A cysteine set in a glycine-rich loop, with arginines nearby, marked the binding site on the target, a DUF433 domain-containing protein from Cyanophyceae. From that loop the site extended over helices bearing both hydrophobic and acidic side chains. The binder was a 65-residue minibinder.

Target sequence: MSTTLTDIGTLIVSTPGICGGRPRITGTRMSVMSIAIDYNAGMTVEEILQEFPHLNLGQIYAALTYYHVNKFSIDQEITAYYEECDRLEKEQLNSLLASALKTKINPLLYKNKGVKDSSKN

Starting binder sequence: SELYRILKGKDPYDPKLFPQFALELKSQKKQGVKVEELKALIRKVERQLPEFDDEFFTFLRHMVN

Predicted complex (target, then binder):
């Protein structure tokens, strides 16, 4: 009489605080976004399975199916992810450069402590 | 320094961890560690630290290319 819903949709969940609330494979911290990134970079499903042996084919295909059904939203998440990663790297580099400039690192090692002089001639 | 040691026992969401790990990867690449070896090391660390979201490691695996 009624339509019976299948449970394949339970393979993907979103939980606040895990993967930033982004869709992930149920029971794992493996996000749909991460699977999509690897796949779009040219990894085959078989290669993903080999790299993440705690996953099975059903989980990987569920993630890719979810990605393709929700492609616009997840592509935006991928872009934001790369932008955040790039920002974090730049902030760390800038912090190191600022620290190095304040510290006036003289080559106090180049004369007496640098064993540059192999004075054996 | 060891990649695992940077993250072991830390708060997975501490924003300082990502750039610390990235700098260590760049240092090892500069020392001549091959790209595929770096990727294998990242995946090994990822498997040892299930409390970290995989997203922490995803950019880093592609950054070493």
């Amino acid at each position: 009489m009624s339509t019976t819903l299948t449970d394949i949709g339970t393979l993907i969940v979103s939980t606040p605080g895990i993967c930033g609330g982004r869709p992930r494979i149920t029971g794992t911290r493996m996000s749909v976004m991460s699977i999509a990134i690897d796949y779009n970079a040219g990894m085959t499903v078989e290669e993903i399975l080999q790299e993440f042996p705690h996953l099975n084919l059903g989980q990987i295909y569920a993630a890719l199916t979810y990605y393709h059904v929700n492609k616009f939203s997840i592509d935006q998440e991928i872009t934001a992810y790369y932008e955040e990663c790039d920002r974090l790297e730049k902030e760390q580099l800038n912090s190191l450069l600022a620290s190095a400039l304040k510290t006036k690192i003289n080559p106090l090692l180049y004369k007496n402590k640098g064993v540059k002089d192999s004075s054996k001639n | 320094s060891e990649l695992y040691r940077i993250l072991k026992g830390k708060d997975p969401y501490d924003p300082k961890l990502f750039p610390q790990f990235a700098l260590e990867l760049k240092s090892q690449k500069k020392q001549g560690v091959k790209v595929e070896e770096l990727k294998a090391l990242i995946r090994k660390v990822e498997r040892q630290l299930p409390e970290f979201d995989d997203e922490f490691f995803t950019f880093l695996r592609h950054m070493v290319n």

All structures and outcomes here were computed, and none was confirmed by experiment. Each step was made on the running best, initially the starting design, and compared with it.

The first step, Asp54Ser in the binder's fourth helix, was predicted to be neutral for binding. The aspartate had rested against target Arg29 and Met30, with a hydrogen bond between its backbone and that of Arg29. Serine kept this bond, which needs no particular side chain, and added hydrogen bonds to target Ser34 and the backbones of Arg29 and Ser31. The extra bonds brought no clear advantage, and the edit was set aside.

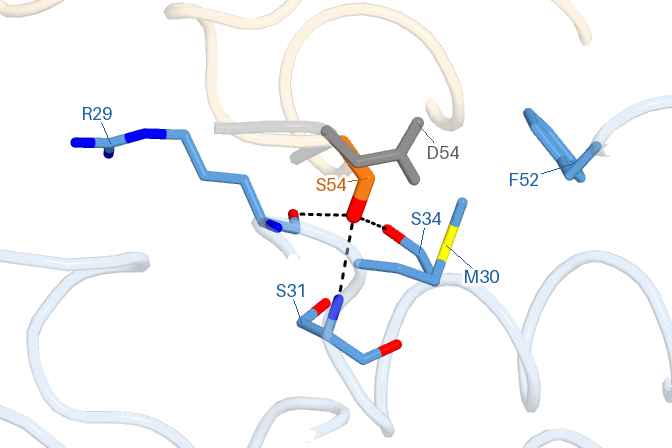
Asp54Ser beside target Arg29, Met30, Ser31 and Ser34, with the old side chain in gray, the new one in orange and target residues in blue. Throughout, dashed lines are the polar contacts of just the one model drawn; a bond that most other predictions lack is treated as absent in the text.

Following Glu55Trp, one position along the same helix, predicted binding was greatly reduced. The glutamate had formed a salt bridge with target Arg22 and a hydrogen bond to Ser31 while lying against Cys19 and Met33. With tryptophan, the binder could not be placed reliably on the target. A bulky, uncharged ring probably suited this partly polar spot poorly, and the starting design remained the running best.

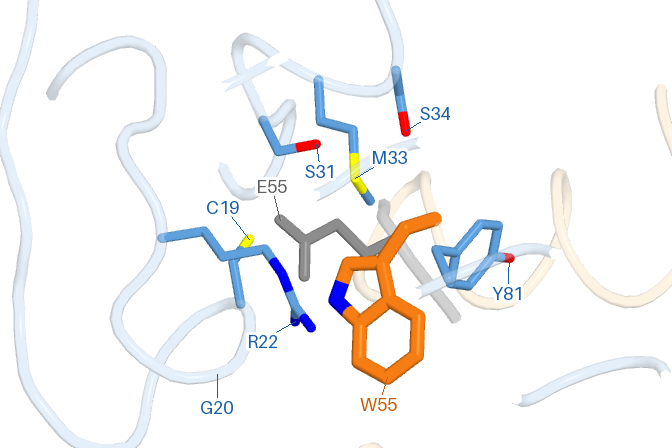
Glu55Trp among target Cys19, Arg22, Ser31 and Met33.

Modelled binding after Pro19Gly, in the binder's second helix, was much improved. Proline had leaned on target Gln92, whereas glycine only grazed Leu88, Glu89 and Gln92. Its neighbours gained contacts, however: binder Gln20 met target Gln92, binder Ala22 met target Glu89, and binder Leu23 met target Leu93. Removing the rigid ring may have let the two helices settle together. This variant became the running best.

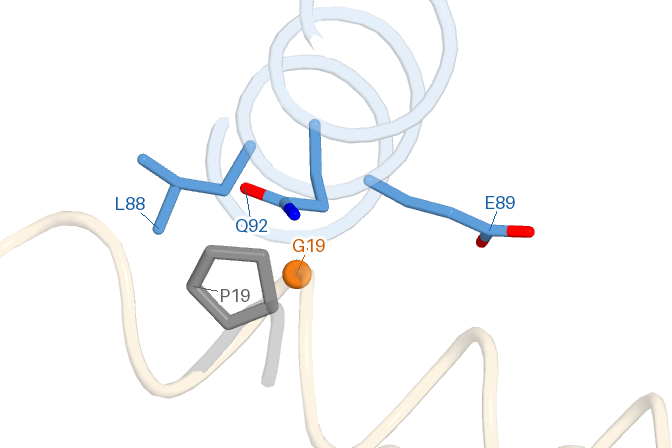
Pro19Gly opposite target Leu88, Glu89 and Gln92.

Applied to that design, Phe59Val in the fourth helix was predicted to benefit binding. Both side chains sat against target Tyr81, Tyr82 and Cys85, although valine lacked the earlier backbone hydrogen bond to Tyr81. Among other shifts, binder Glu55 traded its own backbone bond to target Tyr81 for packing against it, and binder Arg47 bonded to the backbone of target Glu51. The patch seemed to accommodate a compact hydrophobic group more comfortably than a ring. The edit was carried forward.

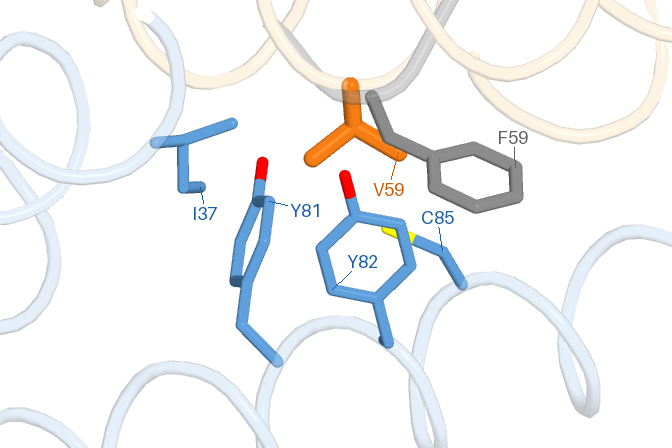
Phe59Val with target Ile37, Tyr81, Tyr82 and Cys85.

Following Ala22Glu in the second helix and Phe52Asp in a binder loop, computed binding fell sharply. Binder Ala22 had nestled against target Glu89, and binder Phe52 had just brushed target Arg29. The variant gave no trustworthy bound arrangement. Repulsion between the new glutamate and target Glu89 was one plausible cause, but the two edits could not be judged separately, and neither was kept.

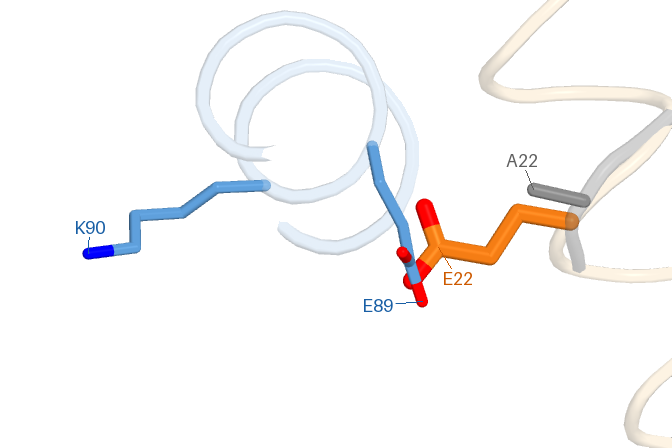
Ala22Glu near target Glu89 and Lys90, with the variant laid onto the earlier design's pose.

Binding after Glu55Asp and Arg61Tyr, both in the fourth helix, was expected to be about unchanged. The shorter acid still reached target Arg22 and Ser31 and also bonded to Ser34. Tyrosine gave up the arginine's salt bridge with target Asp38 and hardly reached Met43, but binder Arg43 paired with Asp38 instead. Both target charges thus still had partners, which may explain the tolerance. The running best stayed as it was.

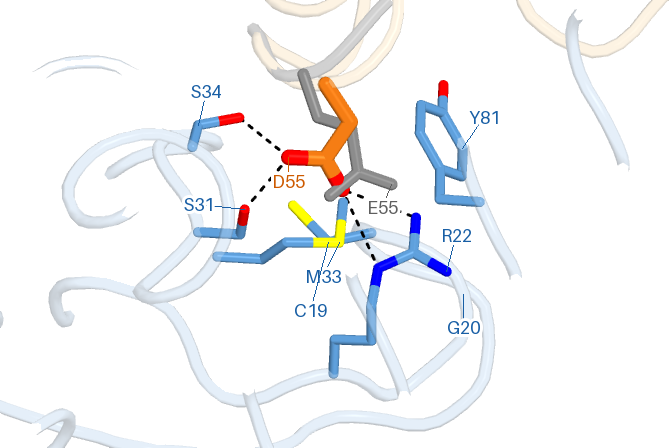
Glu55Asp among target Arg22, Ser31, Met33, Ser34 and Tyr81.

Glu55Trp, now applied to the binder carrying Gly19 and Val59, was predicted to be detrimental to binding. This time the ring found a place against target Cys19, Arg22, Ser31, Met33 and Tyr81, but the salt bridge to Arg22 and the hydrogen bond to Ser31 were gone. Binder Tyr13 also lost its hydrogen bonds to target Gly17 and Arg29. Broad packing apparently could not replace those polar links, and the edit was dropped.

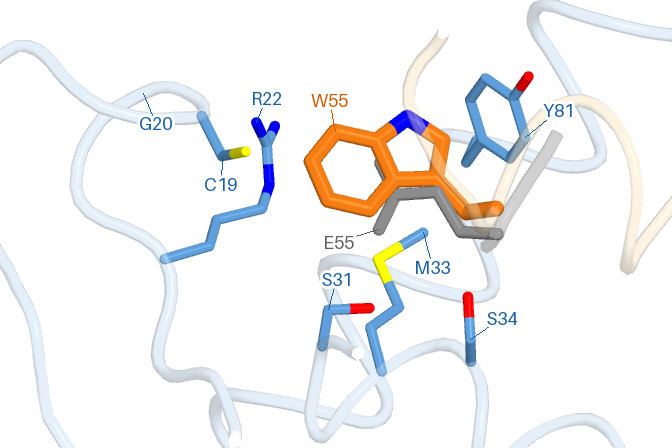
Glu55Trp with target Cys19, Arg22, Ser31, Met33 and Tyr81.

Following Phe21Ala together with Asp54Ser, predicted binding was enhanced. Binder position 21, in the second helix, had no lasting contact with the target before or after. Binder Ser54 again bonded to target Ser34 and the backbones of Arg29 and Ser31, while binder Glu55 gained a backbone hydrogen bond to target Ser34. Since the serine alone had been neutral in the starting design, these bonds could not simply be given the credit. Both edits entered the running best.

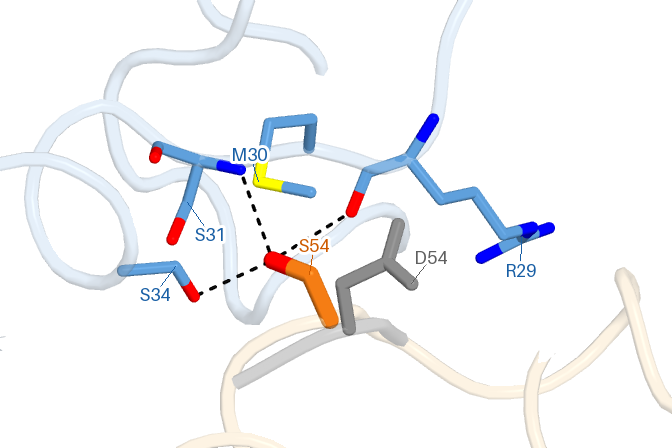
Asp54Ser beside target Arg29, Met30, Ser31 and Ser34.

Modelled binding after Glu46Ile, in the third helix, was essentially the same. The glutamate had only skimmed target Phe52, and isoleucine packed against that ring, as suits a hydrophobic side chain. Meanwhile binder Glu55 lost its packing on target Ser31 and its backbone bond to Ser34. Gain and loss may have cancelled, and the edit was not retained.

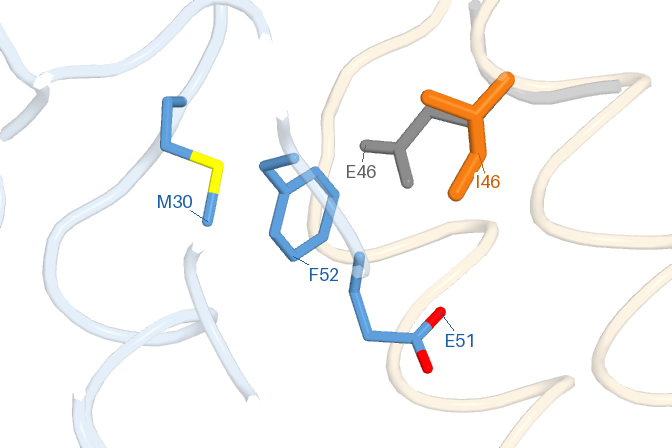
Glu46Ile near target Met30, Glu51 and Phe52.

In the second helix, Gln20Ile was predicted to be neutral for binding. Glutamine and isoleucine each rested on target Gln92, suggesting that this contact depended little on whether the side chain was polar. The running best kept its glutamine.

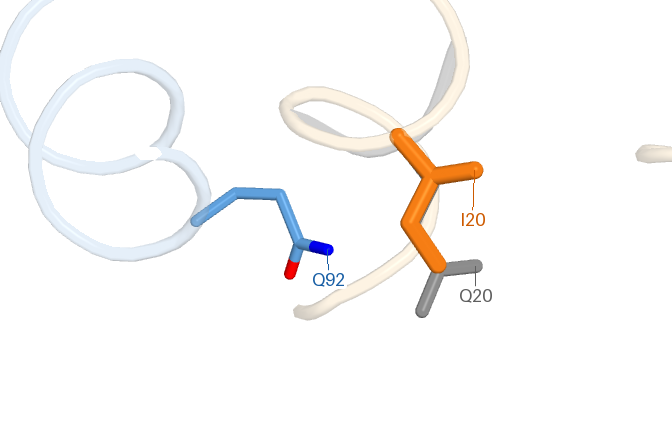
Gln20Ile opposite target Gln92.

Following Ser54Asp, which restored the starting residue, computed binding was practically unaltered. Aspartate kept the backbone pairing with target Arg29 and bonded to the backbone of Met30, in place of the serine's bonds to Ser31 and Ser34. This variant isolated Phe21Ala from its earlier partner and pointed to it as the likelier source of their joint gain, though no direct contact explained why. Ser54 stayed in the binder.

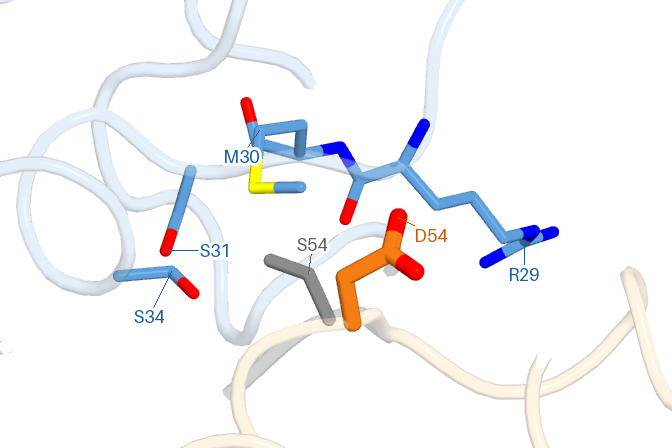
Ser54Asp beside target Arg29, Met30, Ser31 and Ser34.

Binding after Ala22Asn and Glu55Val was expected to be weaker. Asparagine hydrogen-bonded to target Glu89, where alanine had simply packed. Valine still touched target Met33 and Tyr81 but offered nothing to Arg22 or Ser31, and binder Tyr13 and Asp53 lost their bonds to the backbone of the target's cysteine loop. Loss of the acid fitted the tryptophan results as an explanation, although the asparagine might have contributed. Neither edit was carried forward.

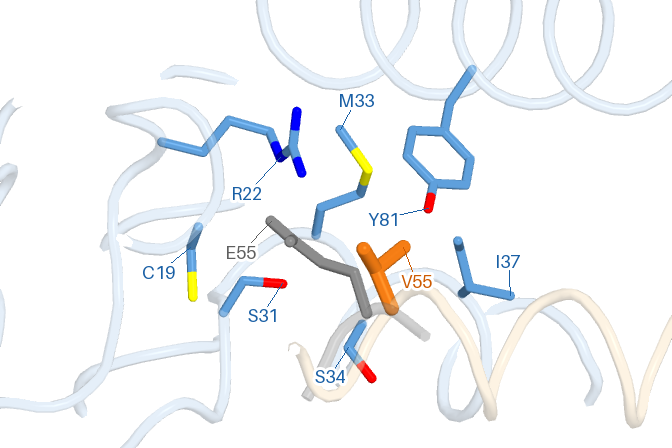
Glu55Val among target Arg22, Ser31, Met33 and Tyr81.

Applied together, Leu23Val in the second helix and Glu46Gln in the third were predicted to make little difference to binding. The shorter valine no longer reached target Glu89 but stayed against Gln92 and Leu93. Glutamine, like the glutamate before it, remained at the fringe, lightly touching target Met30 and Phe52. These conservative edits seemed to preserve enough packing, and the running best was unchanged.

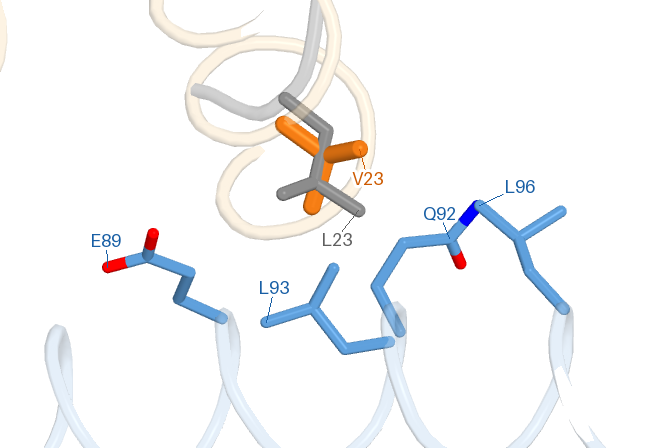
Leu23Val opposite target Glu89, Gln92, Leu93 and Leu96.

Following Asp53Gln, in the loop leading into the fourth helix, predicted binding was greatly reduced. The aspartate had tied two parts of the target together, packing on Cys19 and bonding to its backbone while forming a salt bridge with Arg29. The longer, uncharged glutamine did none of this and merely grazed target Arg22. Binder Tyr13 also lost its bonds to target Gly17 and Arg29, and binder Ser54 its backbone pairing with target Arg29, suggesting that the aspartate organized a wider network. The edit was set aside.

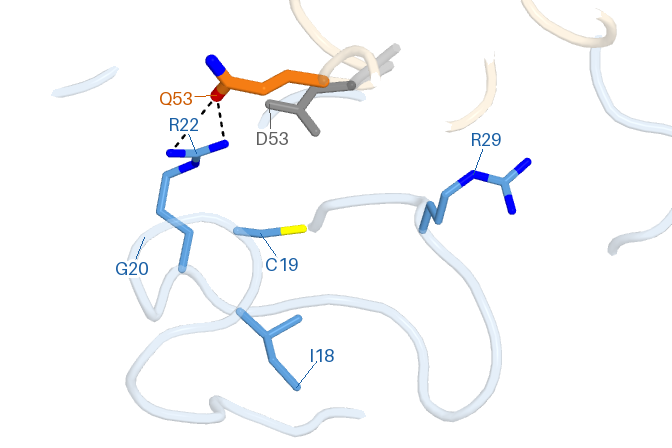
Asp53Gln with target Cys19, Gly20, Arg22 and Arg29.

Modelled binding after Asp53Leu and Met63Tyr was far weaker. Leucine still lay against target Cys19 but made neither polar link, and target Arg29 again lost its bond to binder Tyr13 and its backbone pairing with binder Ser54. In the fourth helix, where methionine had scarcely met target Glu89, tyrosine packed against Tyr82, Cys85 and Glu89 and bonded to Asp86. Whatever those contacts were worth, the missing aspartate probably outweighed them. Both edits were dropped.

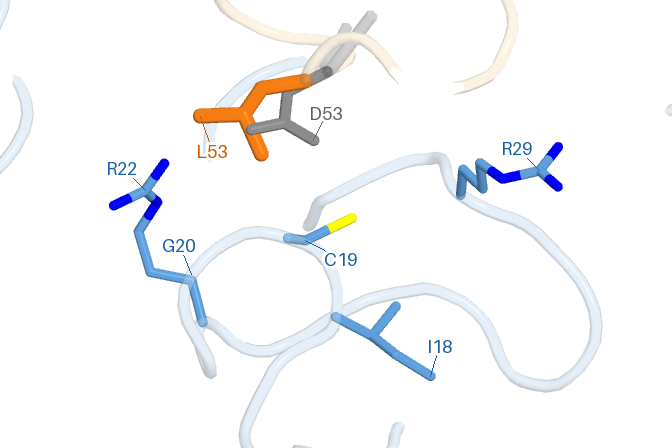
Asp53Leu with target Cys19, Gly20, Arg22 and Arg29.

In the fourth helix, Arg61Ile was predicted to be neutral for binding. The arginine had formed salt bridges with target Asp38 and Glu51, whereas isoleucine made no persistent contact. As in the variant with tyrosine here, binder Arg43 picked up target Asp38 and packed on target Phe52, so a nearby charge seemed able to cover the loss. The running best kept Arg61.

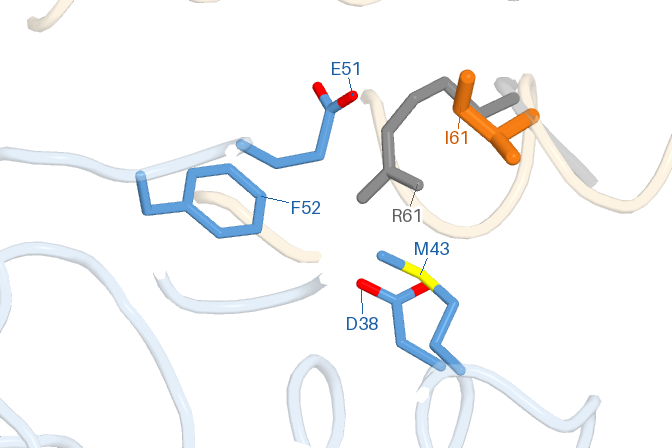
Arg61Ile near target Asp38, Met43, Glu51 and Phe52.

Following Asp53Phe, computed binding dropped steeply. The ring touched target Cys19 but could supply neither the hydrogen bond to its backbone nor the salt bridge with Arg29. Binder Tyr13 and Ser54 once more lost hydrogen bonds to that arginine. With no second edit involved, this supported the inference that packing alone was insufficient here, and the aspartate stayed.

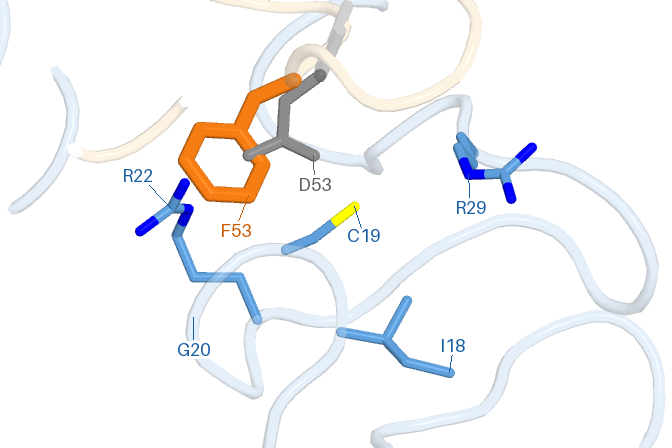
Asp53Phe with target Cys19, Gly20, Arg22 and Arg29.

The best design of the series carried Pro19Gly, Phe21Ala, Asp54Ser and Phe59Val. It ranked far above the start in predicted binding, and its interface was modelled with confidence.

Final binder sequence: SELYRILKGKDPYDPKLFGQAALELKSQKKQGVKVEELKALIRKVERQLPEFDSEFFTVLRHMVN

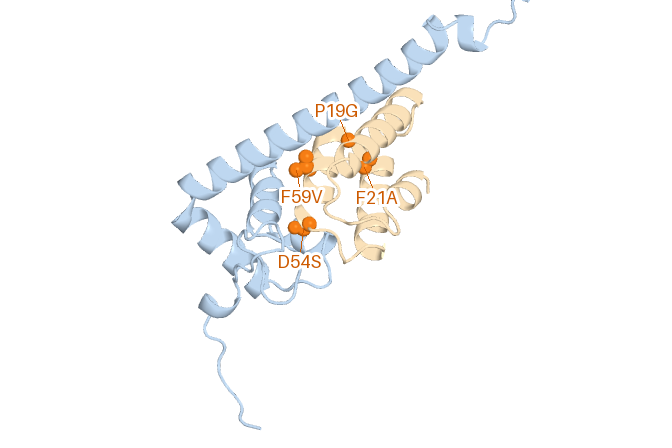
The whole final complex, with the target in pale blue, the binder in pale orange and the side chains that differ from the start as orange spheres.

Above all, the predictions favored two binder acids facing the target's cysteine loop and its arginines. Position 53 needed aspartate to link target Cys19 and Arg29, supported by binder Tyr13 and the backbone of position 54, where serine or aspartate served. Position 55 did best with an acid for target Arg22 and Ser31, either glutamate or, in a paired edit, aspartate. Along the target's helical stretch from Tyr81 to Leu93, the predictions favored compact binder residues: glycine over proline at 19 and valine over phenylalanine at 59. Alanine at 21 probably helped indirectly, while binder positions 20, 23, 46 and 61 tolerated the replacements tried.

The predictions argued against uncharged side chains at binder positions 53 and 55, however well they packed. Less certainly, since these came only in paired edits, they also argued against a larger polar residue at binder position 22, facing target Glu89, and an acid at binder position 52.